Engineer: The target is general odorant-binding protein 72-like, from Cecidomyiini.

Target sequence: MLTKYHSLIYFIVITYHFYRTNAAMTMKQLEQSLAMFRKTCSEKNNIDPALVDGLHRGEWPDDNKDLKCFALCIAQTSGTLTKKNELSEQKVKKQILTQLPVNLRELALGALEACKDIQKGYKDPCDRMYYSTKCLYDYSPDNFLYP

Starting minibinder: SKKEKFKKFVKKAKKAFKGVKNQEEYEEFADTTLQTYVDLFMDGEEDEDIFKALVELMREFKQEFQARMAQ

Backbone model:
Amino acid sequence: MLTKYHSLIYFIVITYHFYRTNAAMTMKQLEQSLAMFRKTCSEKNNIDPALVDGLHRGEWPDDNKDLKCFALCIAQTSGTLTKKNELSEQKVKKQILTQLPVNLRELALGALEACKDIQKGYKDPCDRMYYSTKCLYDYSPDNFLYP
Amino acid sequence: SKKEKFKKFVKKAKKAFKGVKNQEEYEEFADTTLQTYVDLFMDGEEDEDIFKALVELMREFKQEFQARMAQ
């Protein structure tokens, strides 16, 4: 029990530190960071993992507030928001240019350009991030990179 | 000016690219080059034309690297 708790804390610190060093991640490091974000935000929002899995299959219900707020939690945790909980194009662009694996950057920049204004259609921060994320899925479903 | 600053950045990046010999060195070069761009050009308001020029520059490096490896 104590060993598991130490390993989890150490893993969280390592992924958080790596994110802040502005070095490009390997695919394995990216997958590890996404798994940590998923765990953190699933616990915070009491979200059924099957609902998150469904996002990757194109299952985007319009009436699940917890799932929408899961999307806000992911955006908050990944450091992509302004202090007003609005998507920051500049922060997302910086992350794409400096942290995302090099081979994914062109697709990610295209997705950002296509989807950056979706949030302007919504007042609720959970809706803003949920439908902005859905836009990323719709942009390239086979390449949807998400927790 | 931002344009002269970008010309100097491009000149340095092209010089560093000449020594790139393999995939690992290319990935390190690309990462370093993009980090330098962020540090120089994204500390304040971003110039969209300069960003588009960066994207094209990196595309040219990738194409040239692929040609280099095919020899």

Analyst: Every structure and every statement about binding here comes from prediction rather than measurement.

Engineer: What does Asp31Tyr do? The binder's Asp31, on helix 2, forms a salt bridge with target Arg105 and hydrogen-bonds to the backbone of target Ala24.

Analyst: It is predicted to destabilize the complex. No reliable binding pose emerges, but a bulky, uncharged ring probably cannot replace those close polar contacts. The starting design remains the running best.

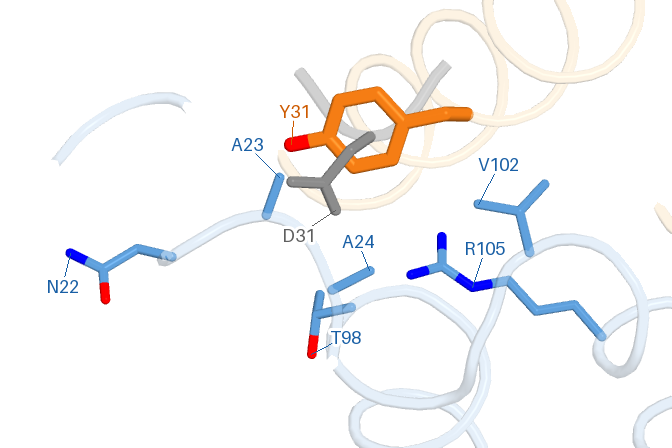
Asp31Tyr near target Ala24 and Arg105, with the old side chain gray, the new one orange and target residues blue. Only one of the repeated predictions is pictured each time, with dashes for its possible hydrogen bonds; the description keeps to bonds found in a majority of the models.

Engineer: And Val38Glu? That helix 2 valine rests against target Lys94, Leu97 and Thr98.

Analyst: The prediction is a less stable complex, with the binder's placement uncertain. A carboxylate is probably ill suited to a largely nonpolar patch, even with a lysine nearby.

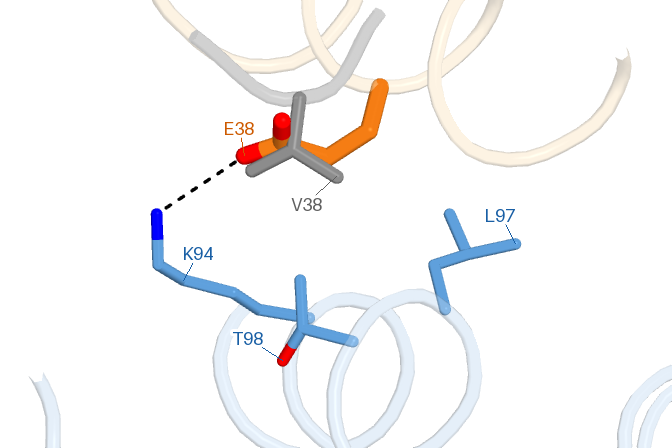
Val38Glu with target Lys94, Leu97 and Thr98.

Engineer: How about Ala30Glu with Glu48Thr? Ala30 grazes target Val102, and Glu48, on helix 3, only brushes target Lys93.

Analyst: Together they are predicted to destabilize the complex, and no dependable pose results. Charge beside Val102 may be unfavorable, but the two effects cannot be separated.

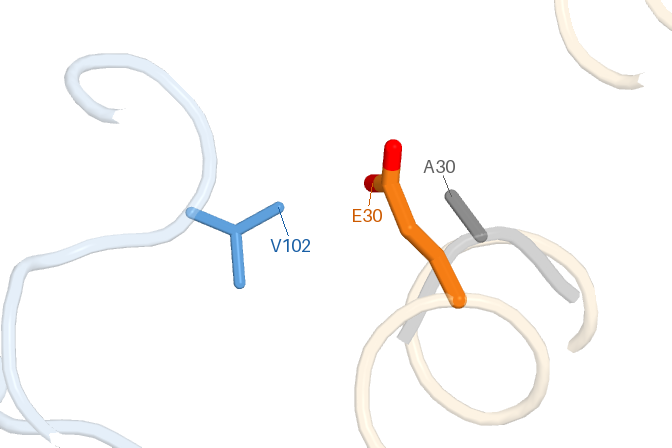
Ala30Glu beside target Val102.

Engineer: What about Gln35His with Met42His? Gln35 leans on target Thr98. Met42, in the loop after helix 2, lies against target Lys93 and Lys94, with backbone hydrogen bonds to target Gln90 and Lys94.

Analyst: This pair is expected to destabilize the complex. The docking is unresolved. A rigid ring may fit poorly where methionine lies, though either mutation could be responsible.

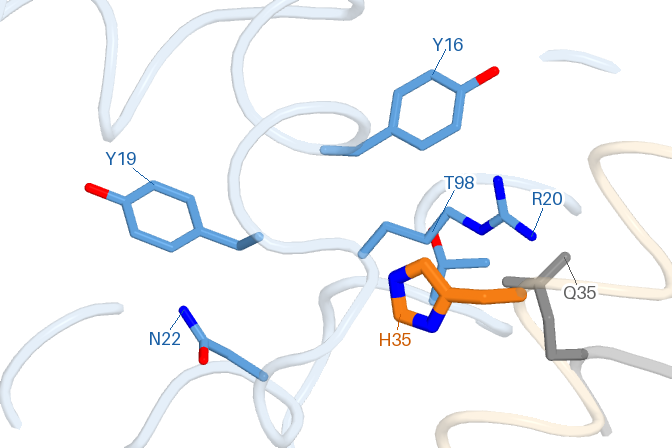
Gln35His near target Asn22 and Thr98.

Engineer: Suppose we combine Asp31Asn and Thr32Lys. Asp31 holds target Arg105 and Ala24, while Thr32 has no consistent partner.

Analyst: That variant is predicted to stabilize the complex and becomes the running best. Asn31 hydrogen-bonds to Arg105, and Lys32 makes no lasting contact. A salt bridge is evidently dispensable here, although neither mutation can take the credit alone.

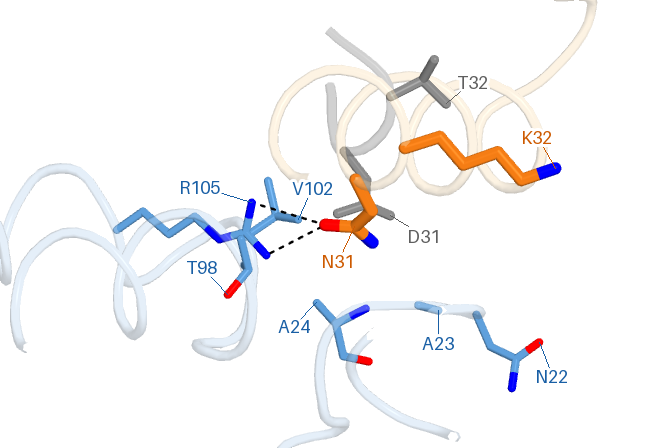
Asp31Asn and Thr32Lys, with target Ala24, Val102 and Arg105.

Engineer: On that design, what do Met42Ala and Gly44His do? Met42 covers target Gln90, Lys93 and Lys94, and Gly44 just reaches Gln90.

Analyst: They are predicted to destabilize the complex greatly, leaving no trustworthy pose. Alanine removes most of the packing surface, and replacing glycine may strain the loop; either could matter.

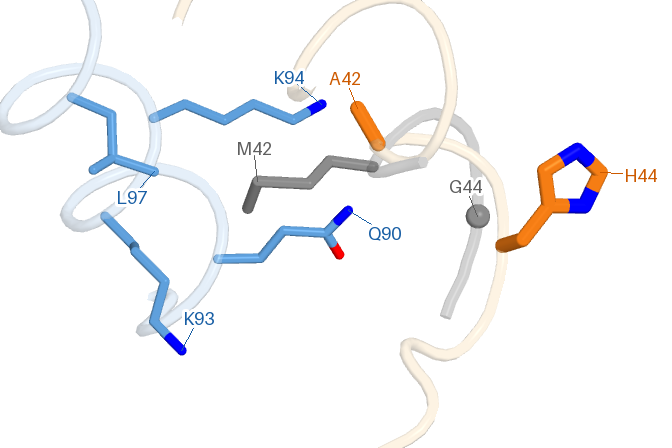
Met42Ala and Gly44His laid onto the earlier design's pose, with target Gln90, Lys93 and Lys94.

Engineer: And Gln35Glu, where the glutamine touches target Thr98?

Analyst: Predicted stability drops sharply, and the binder has no well-defined position. The two side chains are nearly the same shape, so I suspect the negative charge.

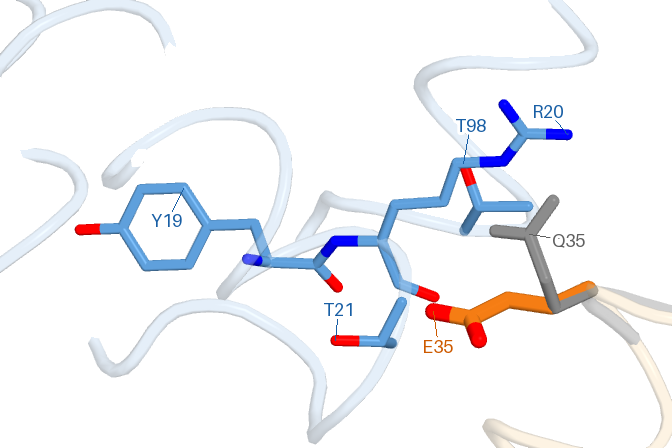
Gln35Glu laid onto the earlier design's pose, near target Tyr19, Arg20 and Thr98.

Engineer: Phe51, on helix 3, sits against target Lys93. What happens with Phe51Ile?

Analyst: A large destabilization is predicted, without a credible pose. The flat ring may support the lysine's hydrocarbon stem, or the binder's own core, in a way that isoleucine cannot.

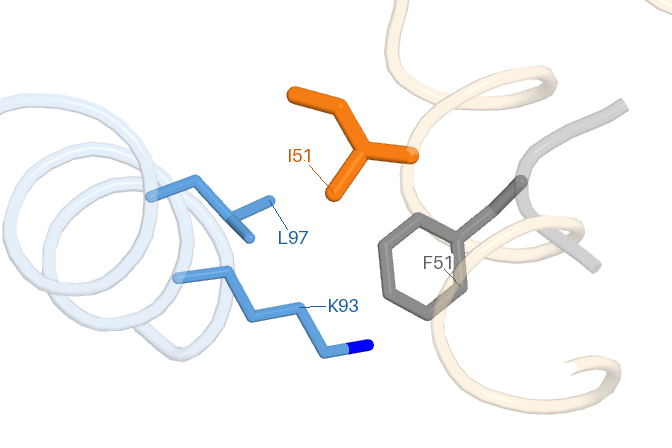
Phe51Ile with target Lys93 and Leu97.

Engineer: Asn31 hydrogen-bonds to target Arg105. How does Asn31Arg fare?

Analyst: It is predicted to destabilize the complex. Arg31 rests on target Ala23 and loses the hydrogen bond, plausibly because arginine cannot accept one and is repelled by Arg105.

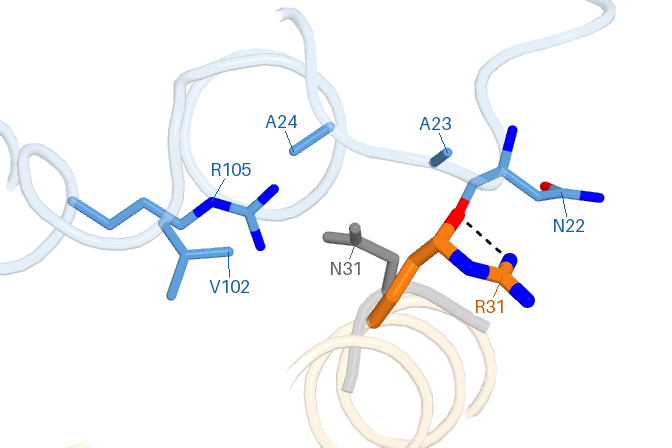
Asn31Arg near target Ala23 and Arg105.

Engineer: What about Met42Ser alone, at the contact with target Gln90, Lys93 and Lys94?

Analyst: The modelled complex is much less stable, and its arrangement is uncertain. Serine is probably too short and polar to cover the lysine stems.

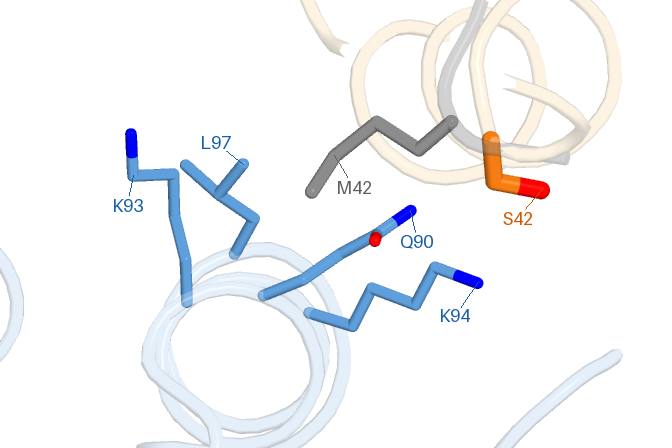
Met42Ser laid onto the earlier design's pose, with target Gln90, Lys93 and Lys94.

Engineer: Ala30 has no regular contact in the running best. What does Ala30Val do?

Analyst: This mutation is predicted to stabilize the complex, so it joins Asn31 and Lys32 in the running best. Val30 reaches target Val102, and the added nonpolar contact likely explains the gain.

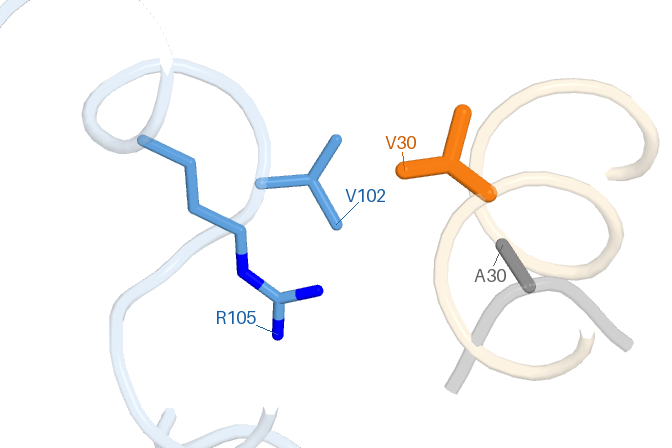
Ala30Val with target Val102 and Arg105.

Engineer: And Met42Leu? The methionine packs against target Gln90, Lys93 and Lys94, and its backbone bonds to Gln90 and Lys94.

Analyst: It is predicted to destabilize the complex severely. Leu42 keeps the bond to Gln90 but packs only against Lys94, and the binder's Glu46 now sits near the like-charged target Glu89. Hydrophobicity alone seems insufficient; methionine's long, unbranched shape probably matters.

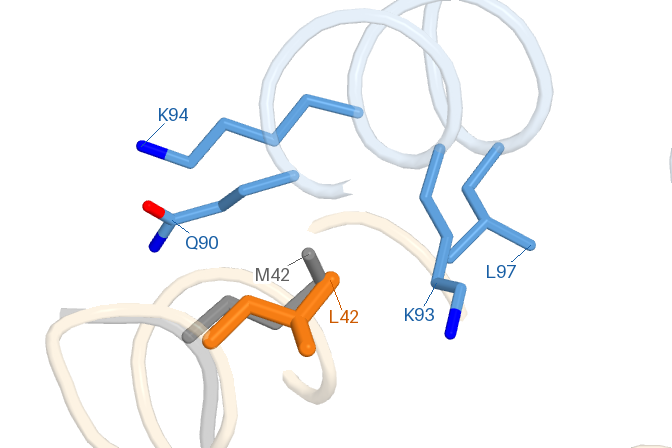
Met42Leu with target Gln90, Lys93 and Lys94.

Engineer: What does Met42Glu do against those same target residues?

Analyst: Here the predicted destabilization is also large. Glu42 holds no stable contact despite the nearby lysines. The binder's Val38 loses target Lys94, while its Lys62 gains target Glu106. The site apparently favors covering the lysine stems over pairing with their charges.

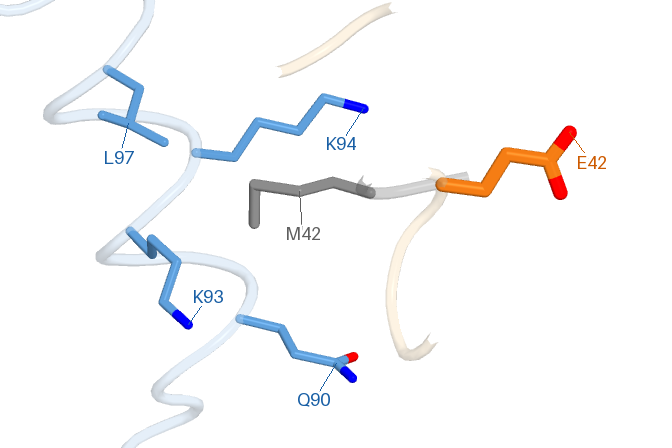
Met42Glu with target Gln90, Lys93 and Lys94.

Engineer: How about Asn31Tyr, at the hydrogen bond to target Arg105?

Analyst: A much less stable complex is predicted. Tyr31 lies against target Ala23 and Val102 instead, and the binder's Lys62 meets target Glu106. Further along, Val38 loses target Lys94, and Met42 loses target Lys93 and its bond to Gln90. The ring may push the binder out of register.

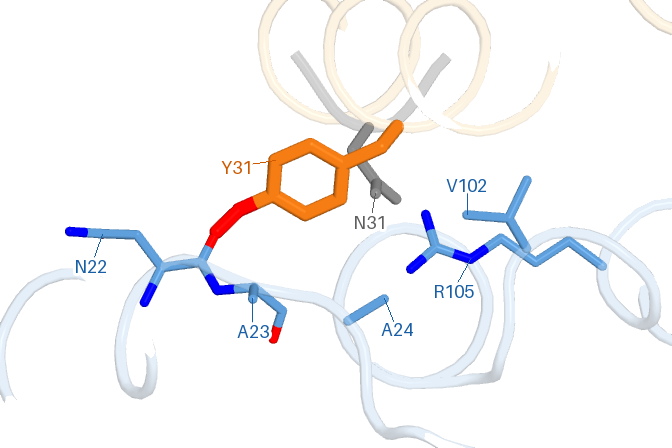
Asn31Tyr near target Ala23, Val102 and Arg105.

Engineer: And Gln35Glu with Val38Thr? Gln35 touches target Thr98, and Val38 contacts target Lys94, Leu97 and Thr98.

Analyst: The pair is predicted to destabilize the complex strongly, with no convincing pose. Gln35Glu does that alone in an earlier design, so this says little about threonine.

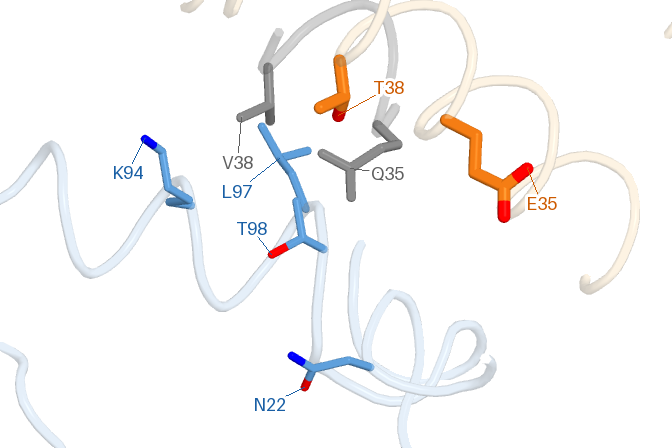
Gln35Glu and Val38Thr, with target Lys94, Leu97 and Thr98.

Engineer: Leu34, on helix 2, lies against target Leu97 and Arg105. What about Leu34His?

Analyst: It is predicted to stabilize the complex greatly and enters the running best. His34 keeps both contacts and adds a hydrogen bond to Arg105, while the binder's Glu46 settles against target Lys93. A ring that both packs and accepts a hydrogen bond likely suits this boundary between nonpolar and charged surface.

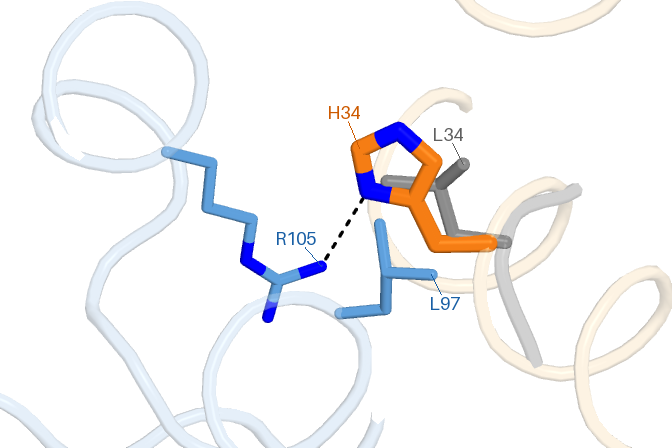
Leu34His with target Leu97 and Arg105.

Engineer: Gln35 now only skims target Asn22, Leu97 and Thr98. What does Gln35Tyr do?

Analyst: Predicted stability is essentially unchanged, so Gln35 stays. Tyr35 packs against Asn22 and Thr98 and hydrogen-bonds to Asn22 and the backbone of target Tyr19. The contacts do not explain why nothing is gained.

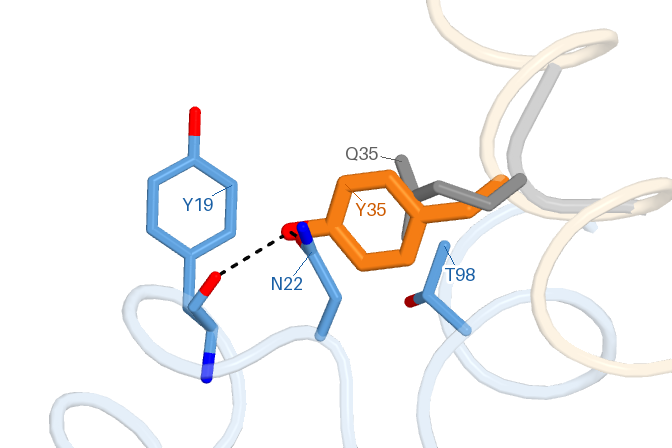
Gln35Tyr with target Tyr19, Asn22 and Thr98.

Engineer: And Glu27Leu, where the helix 2 glutamate touches target Val102?

Analyst: It makes little difference to the modelled stability and is not kept. Leu27 touches the same valine, so the glutamate's hydrocarbon portion may already do that job.

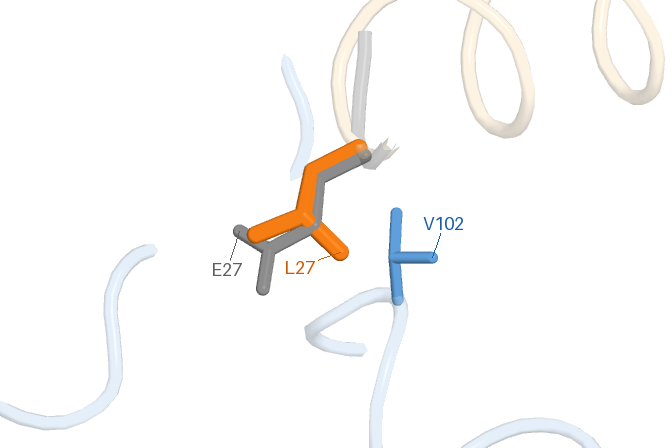
Glu27Leu beside target Val102.

Engineer: Val30 also contacts target Val102. How does Val30Ile compare?

Analyst: The complex is predicted to be about as stable, and Val30 remains. Ile30 meets Val102 without finding another partner, which suggests that valine is large enough.

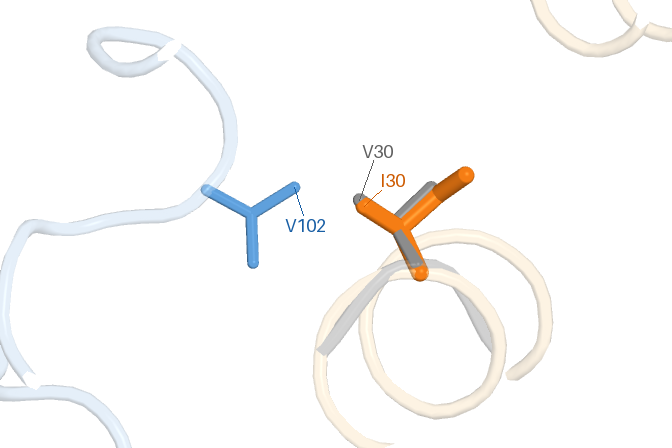
Val30Ile beside target Val102.

Engineer: Which design is best overall?

Analyst: The one carrying Ala30Val, Asp31Asn, Thr32Lys and Leu34His. It is predicted to form a far more stable complex than the starting design, with a confidently modelled interface.

Final sequence: SKKEKFKKFVKKAKKAFKGVKNQEEYEEFVNKTHQTYVDLFMDGEEDEDIFKALVELMREFKQEFQARMAQ

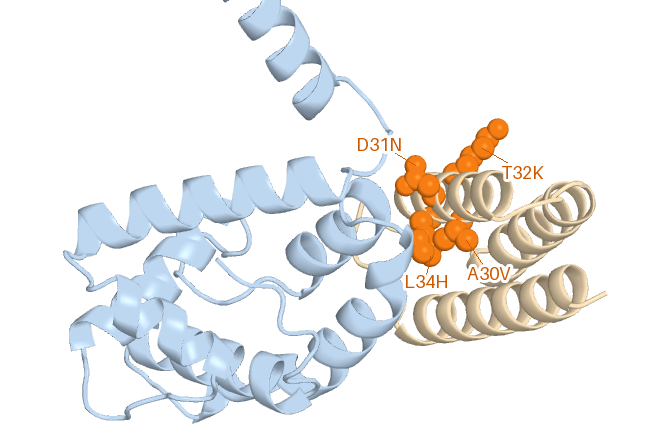
The whole final complex, with the target pale blue, the binder pale orange and side chains that differ from the start as orange spheres.

Engineer: What does this target want from a binder?

Analyst: Along the binder's helix 2, the predictions favor a modest nonpolar side chain, valine or isoleucine, at position 30 against target Val102. They favor compact hydrogen-bond acceptors facing target Arg105: asparagine at 31, tested only with Lys32, and especially histidine at 34, which also covers target Leu97. Val38 supplies nonpolar packing against target Lys94, Leu97 and Thr98.

Beyond that helix, they favor methionine at 42, across target Gln90, Lys93 and Lys94, and phenylalanine at 51, against target Lys93 and Leu109. The final model also has salt bridges from the binder's Glu46 to target Lys93, and from its Arg59 and Lys62 to target Glu106, though no variant mutates these positions.

The predictions disfavor tyrosine or arginine at 31, glutamate at 35 or 38, isoleucine at 51, and every replacement tried for Met42. Leucine at 27 and tyrosine at 35 are tolerated but bring no predicted gain.